Biochemist: The target is desulfoferrodoxin: MEELFKKVNRVQDPTNLQGLEVKHAPVFRLPEVVKAGEPFTLKVTIGQTPHGMEGKHHIEWLDLYAGEVFLAHILFSPVLPRAEVEVPLVLDESTTLRARSLCNLHGVWEGTREVVVQ

The starting design is a 64-residue minibinder: GLKVIEIERKARADTFEEFERESNKLVNEVKKELDEQKAIAWQIIIMPKRHYVVVRAVGIKEEN

Computed backbone of the complex, before any changes:
């Protein structure tokens, strides 16, 4: 537990999630085609299925970046919300989306997704 | 039944220091309003814009 809070925990192999990654890896959903300058919706879920949100064990927040550009910080109340968010975005060029989330028991977890912008 | 609460606030912010200060202020104001409206659940999104910070909340309350 203490070690998990001393660093950002990163998914080792996004095609083969292991252990705590299964519940904590950010999962990105976006359109197959992203065109420069055109809005699209990004959906981010924490975990392969949404992480639980119980008062004793839940996701507190989620950060989103496109490359070095900060996009949003999302805060969640516990219990009723799902550990997921939809965010409208506009991208002008190909980039790596990056998400970090805080689990109150298991630390900060980061995942990335390459986006090709046409 | 359940009623949706929607709150959006924004403030001018041109520097990182202003963004931090204004976002914290707006989040606190939004949380206070959610509490005053008896929200039982919420999500708060903080977004930087070119010259502003935008704080948006969606909450749920029980309506008697």
């Amino acid at each position: 537990m203490e070690e998990l809070f001393k660093k950002v925990n990163r998914v080792q192999d996004p095609t083969n999630l292991q252990g705590l990654e299964v519940k904590h890896a950010p999962v990105f959903r976006l359109p197959e085609v992203v065109k420069a300058g055109e809005p699209f919706t990004l959906k981010v879920t924490i975990g392969q299925t949404p992480h639980g949100m119980e008062g004793k064990h839940h996701i507190e927040w989620l950060d989103l970046y496109a490359g070095e550009v900060f996009l949003a910080h999302i805060l969640f109340s516990p219990v009723l919300p799902r550990a997921e968010v939809e965010v409208p975005l506009v991208l002008d060029e190909s980039t790596t989306l990056r998400a970090r989330s805080l689990c109150n028991l298991h630390g900060v977890w980061e995942g990335t997704r390459e986006v090709v912008v046409q | 039944g359940l009623k949706v609460i929607e709150i959006e606030r924004k403030a001018r912010a041109d520097t990182f220091e202003e963004f931090e200060r204004e976002s914290n202020k707006l989040v606190n104001e939004v949380k206070k309003e959610l509490d005053e409206q008896k929200a039982i659940a919420w999500q708060i999104i903080i977004m930087p814009k070119r010259h502003y910070v935008v704080v948006r909340a969606v909450g749920i309350k029980e309506e008697n």

Where do they meet?

Structural biologist: The binder's second strand pairs with a target strand, with binder Trp42, Ile44 and Ile46 forming backbone hydrogen bonds to target Ser77, Leu75 and His73, respectively. Target Phe70 lies at one end, and loop residues Leu80 and Pro81 at the other. All structures and changes in binding here are computed, not measured.

Biochemist: How do F16P, R50G and K61R affect the favourability of binding?

Structural biologist: It is predicted to rise, making this design the baseline. These helix, loop and third-strand positions have no stable target contact before or after. Binder Met47 newly rests against target Ala72, perhaps through an indirect adjustment.

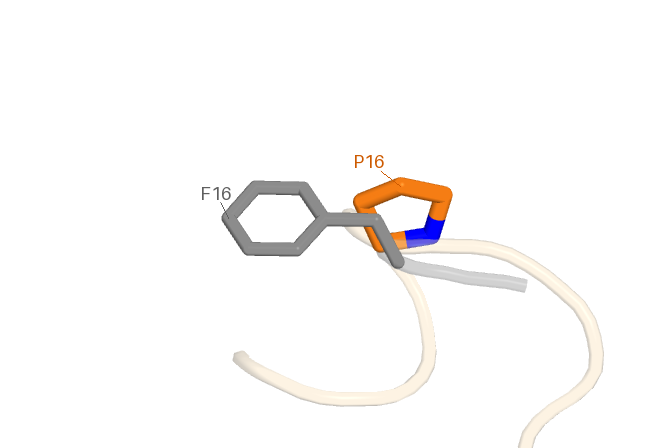
Binder mutation F16P, with the old side chain gray and the new orange; target residues, blue in close-ups, are too distant to appear. Throughout, dashed lines are the polar contacts of just the one model drawn; the discussion ignores those that don't recur across predictions.

Biochemist: Could A41S, W42H and P48I weaken the interaction?

Structural biologist: Yes, the prediction is far worse. In the baseline, binder Ala41 meets target Leu80 and Pro81, Trp42 covers target Leu75 through Ser77, and Pro48 meets target Phe70. The variant cannot be placed reliably, so lost hydrophobic packing is only an inference.

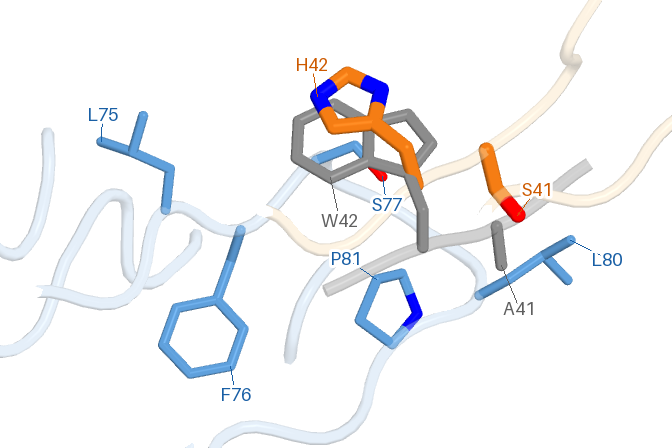
W42H and A41S beside target Leu75, Phe76, Ser77, Leu80 and Pro81.

Biochemist: Are A41L and P48D deleterious?

Structural biologist: Yes, severely in the prediction, leaving no dependable binding geometry. Leucine may crowd the target loop, while aspartate's charge may suit target Phe70 poorly.

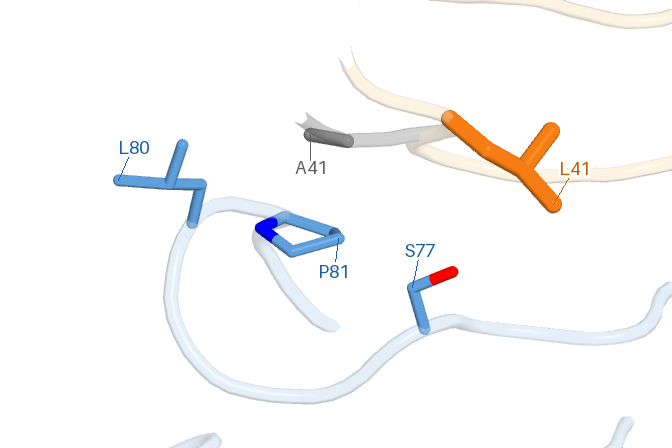
A41L beside target Ser77, Leu80 and Pro81.

Biochemist: Do R56K and I60L improve recognition?

Structural biologist: Yes, predicted recognition improves, and both join the baseline. Neither third-strand position steadily touches the target before or after, so contacts don't explain the gain.

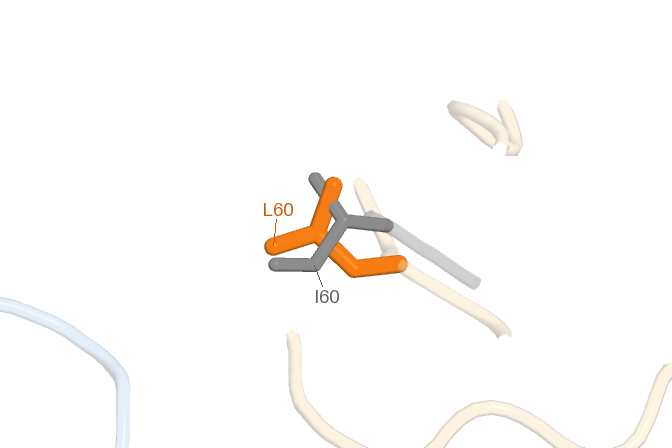
I60L, with no target residue near enough to draw.

Biochemist: My colleague thinks a design with E6T, N24E and K25R binds more poorly. Do you?

Structural biologist: No, predicted binding is comparable, and the baseline stays. Old and new residues alike, on the first strand and helix, make no lasting target contact.

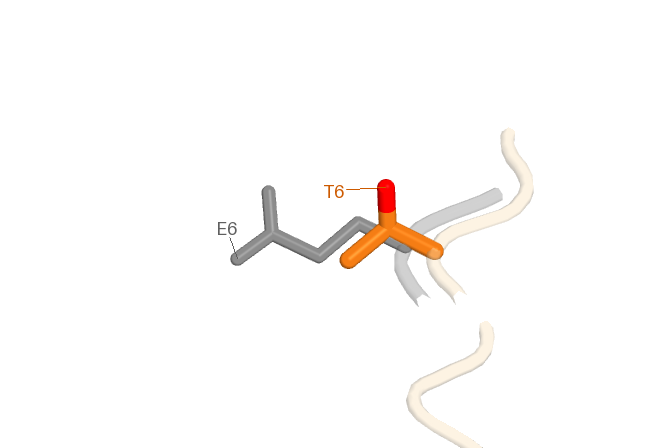
E6T, with no target residue within drawing range.

Biochemist: What do W42Q, I44F and P48R do to the favourability of binding?

Structural biologist: It is predicted to fall sharply, with no trustworthy pose. Binder Trp42 and Ile44 both lie against target Leu75 in the baseline. Glutamine offers less nonpolar surface, phenylalanine may not fit, and arginine brings charge toward target Phe70. Any could contribute.

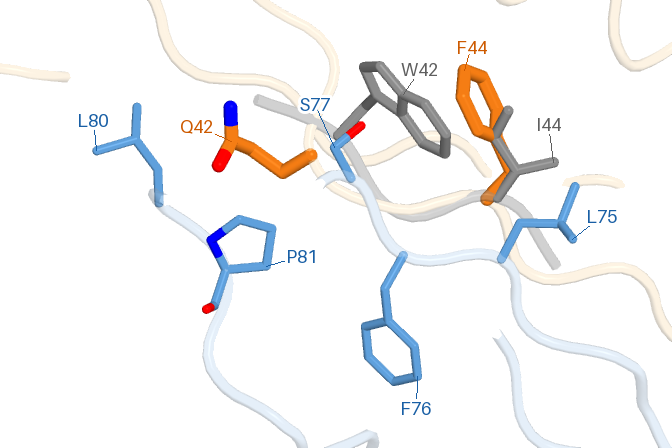
W42Q and I44F near target Leu75, Phe76 and Ser77.

Biochemist: Could N24E, W42Y and G59A weaken the interaction?

Structural biologist: Unlikely; it is modelled as similar, and the baseline stands. Binder Tyr42 keeps tryptophan's hydrogen bonds and packing with target Ser77, though not its packing with Leu75 and Phe76. Another large aromatic therefore seems tolerable. The other two positions stay off the interface.

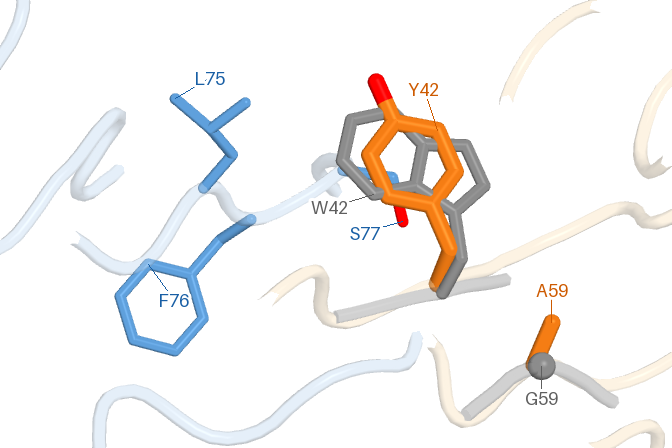
W42Y and G59A with target Leu75, Phe76 and Ser77.

Biochemist: Are I40M and A41L harmful to binding?

Structural biologist: Yes, the predicted loss is large. Binder Met40 preserves the contact with target Leu80, but Leu41 trades alanine's packing against target Leu80 and Pro81 for a backbone hydrogen bond to Ser77. Binder Trp42 gains target Pro81 while losing Leu75, Phe76 and a hydrogen bond to Ser77, and binder Ile45 gains target Val85. Extra bulk beside the loop may displace the strand.

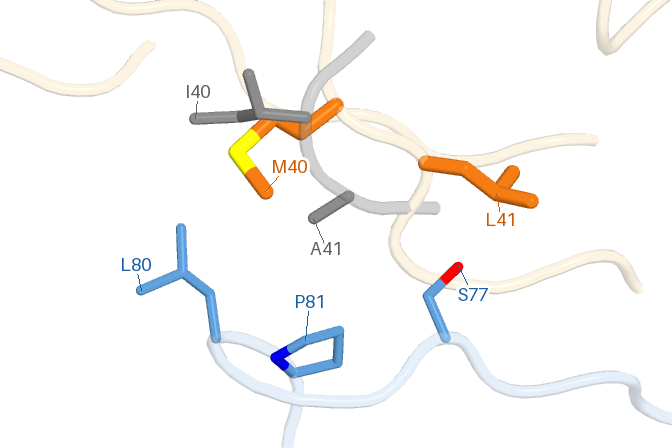
A41L and I40M beside target Ser77, Leu80 and Pro81.

Biochemist: Do N24E, W42N and Q43M confer better recognition?

Structural biologist: No, predicted recognition is much worse, and the binder's placement is uncertain. Baseline Gln43 lies against target Ile74 and Phe76 and hydrogen-bonds to the backbone of target Glu84. Methionine cannot donate that bond, and asparagine lacks tryptophan's broad ring, so both are plausible causes.

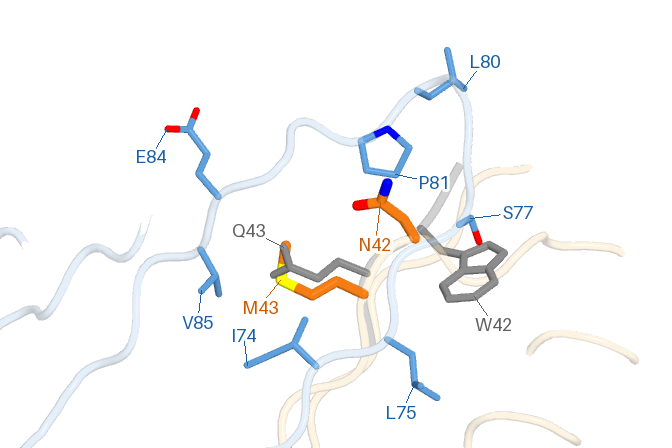
Q43M and W42N near target Ile74, Leu75, Ser77 and Glu84.

Biochemist: My colleague expects poorer binding with F19Y, I46L and M47V. What is your view?

Structural biologist: The prediction agrees. On the binder's helix, Tyr19 loses phenylalanine's contact with target Phe70. Binder Leu46 shifts its packing from target His73 to Phe70, keeping the backbone bond, while Val47 still meets target Ala72. Tyrosine's hydroxyl may suit this nonpolar patch poorly, though its effect isn't isolated.

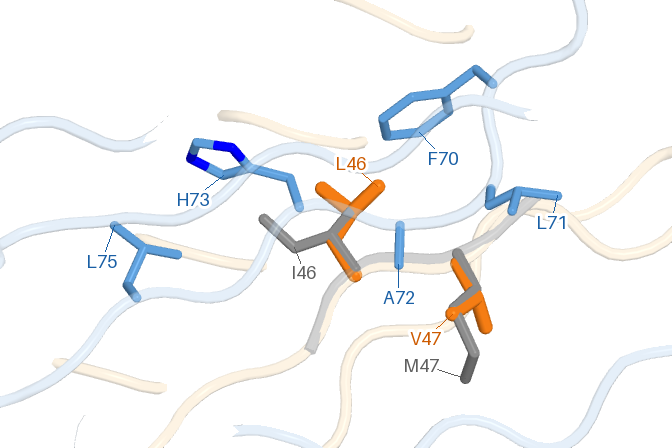
I46L and M47V beside target Phe70, Ala72 and His73.

Biochemist: How does the favourability of binding respond to I46L, E62P and E63A?

Structural biologist: It goes up in the prediction, and this becomes the baseline. Binder Leu46 again packs against target Phe70 instead of His73 and keeps the backbone bond, now with binder Phe19 retained. Leucine may cover that ring better, but removing two acidic residues near the binder's end could also matter, although neither position contacts the target.

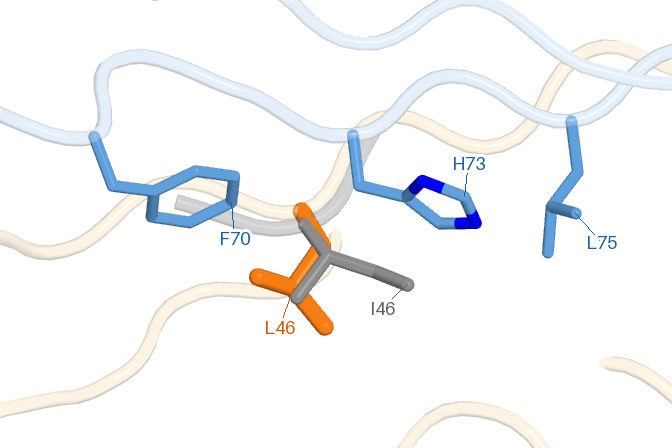
I46L beside target Phe70, His73 and Leu75.

Biochemist: Might V27A, Q43R and L46R weaken the interaction?

Structural biologist: Yes, it is expected to weaken greatly, and no convincing pose emerges. Binder Val27, on the helix, only grazes target Leu75. The arginines seem likelier causes, bringing long, charged side chains toward target Ile74, Phe76 and Phe70, where binder Gln43 and Leu46 otherwise sit.

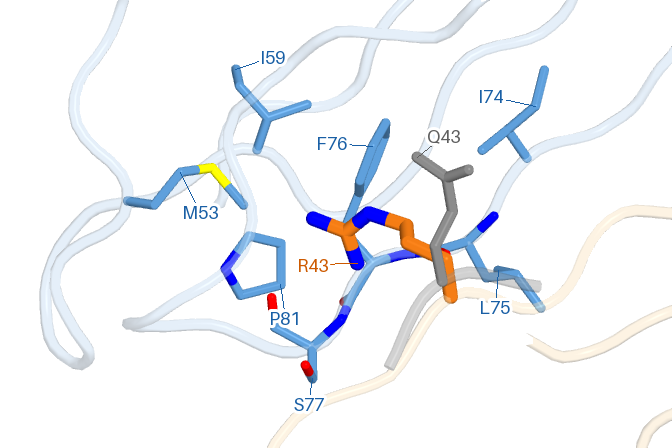
Q43R, overlaid on the earlier design's pose, near target Ile74, Phe76 and Pro81.

Biochemist: Are I40V, Q43M and P48R deleterious?

Structural biologist: Yes, predicted binding is weaker. Binder Val40 no longer reaches target Leu80, Met43 meets target Phe76 and Pro81 but gives up Ile74 and the Glu84 bond, and Arg48 only brushes target Phe70 and Leu71. Binder Ala41 and Met47 also lose target Pro81 and Ala72, respectively, though binder Leu46 gains target His73. Both ends of the strand seem to loosen.

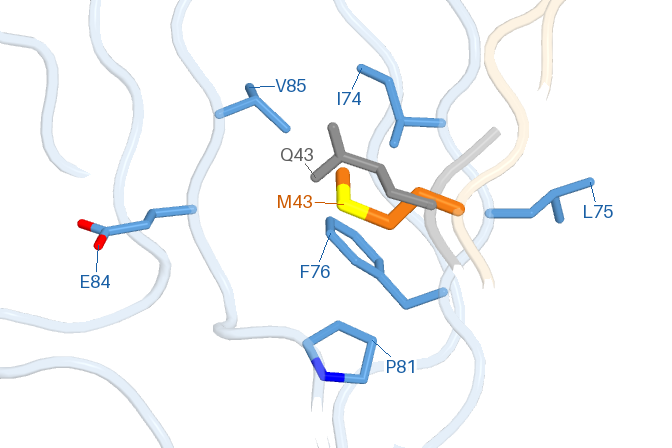
Q43M among target Ile74, Phe76, Pro81 and Glu84.

Biochemist: Is recognition improved by K25R, L46I and L60I?

Structural biologist: No, it is predicted to worsen. Binder Ile46 returns its packing from target Phe70 to His73, Ile60 just skims target Leu80, and Arg25 stays clear. This supports leucine at 46, but position 60 also reverts, so the cause remains open.

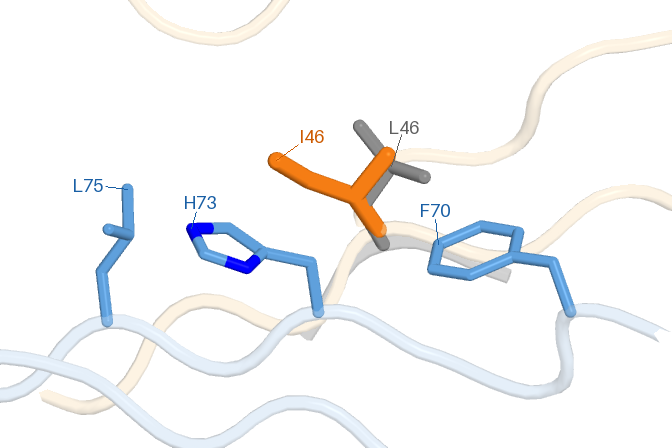
L46I beside target Phe70, His73 and Leu75.

Biochemist: Does a design with I44L, I45G and L46A bind more poorly, as my colleague suspects?

Structural biologist: Yes, far more poorly by prediction, with no reliable docking. In the baseline, Ile44 meets target Leu75, Ile45 meets target Ile74 and Val85, and Leu46 meets target Phe70. Glycine and alanine remove much of that packing surface, and glycine may also destabilize the strand.

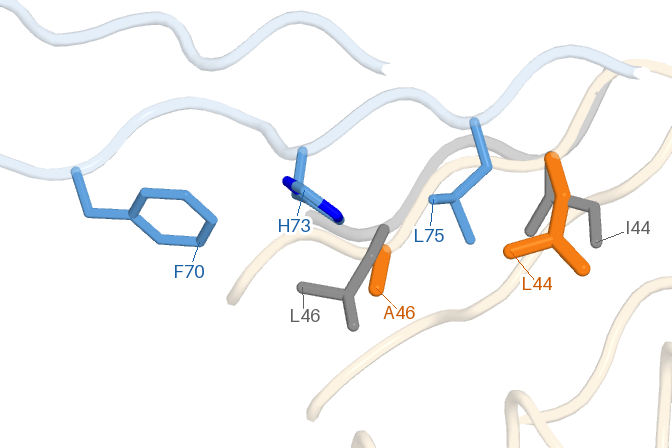
I44L and L46A, overlaid on the earlier design's pose, with target Phe70, His73 and Leu75.

Biochemist: How do Q43N and I44V affect the favourability of binding?

Structural biologist: It is computed to drop steeply. Binder Val44 keeps its backbone bond and packing with target Leu75, but Asn43 makes only glancing contacts and loses the bond to target Glu84, perhaps being too short. Binder Ile40 and Ala41 lose target Leu80 and Pro81, respectively, while binder Leu46 gains target His73.

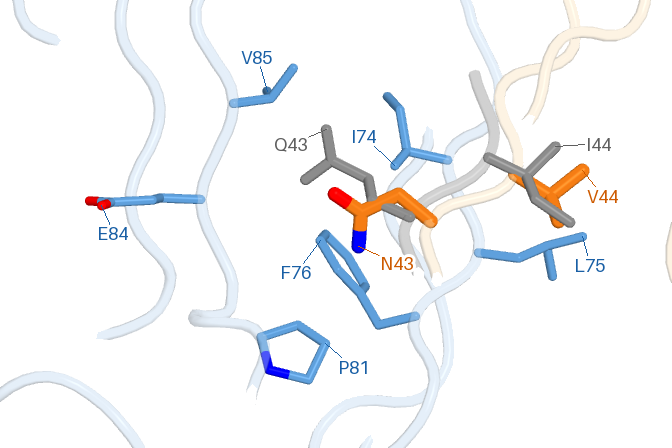
Q43N and I44V near target Ile74, Leu75, Phe76 and Glu84.

Biochemist: Which design comes out best?

Structural biologist: The one carrying F16P, I46L, R50G, R56K, I60L, K61R, E62P and E63A. Its predicted binding is far better than the start's, with moderate confidence in the interface: GLKVIEIERKARADTPEEFERESNKLVNEVKKELDEQKAIAWQIILMPKGHYVVVKAVGLRPAN

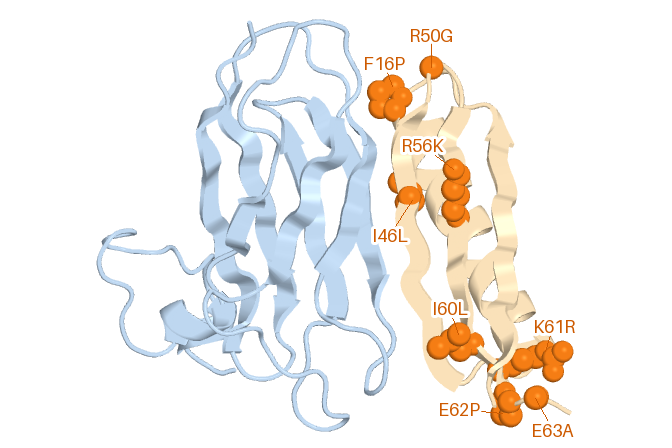
The final complex, with the target pale blue, the binder pale orange and side chains that differ from the start as orange spheres.

Biochemist: What does this target want from a binder?

Structural biologist: The predictions favor a strand whose backbone pairs with target His73, Leu75 and Ser77. Toward the target loop, they favor binder Ile40, a small Ala41, a large aromatic at 42, and Gln43 to reach the backbone of target Glu84. Hydrophobic binder residues Ile44, Ile45 and Met47 cover the target strand, while binder Phe19, Pro48 and probably leucine at 46 suit target Phe70.

They disfavor bulk at binder position 41, small polar residues at 42, replacing Gln43, trimming 45 and 46, and charge at 46 or 48. Because the mutations come in groups, each single-position preference remains an inference.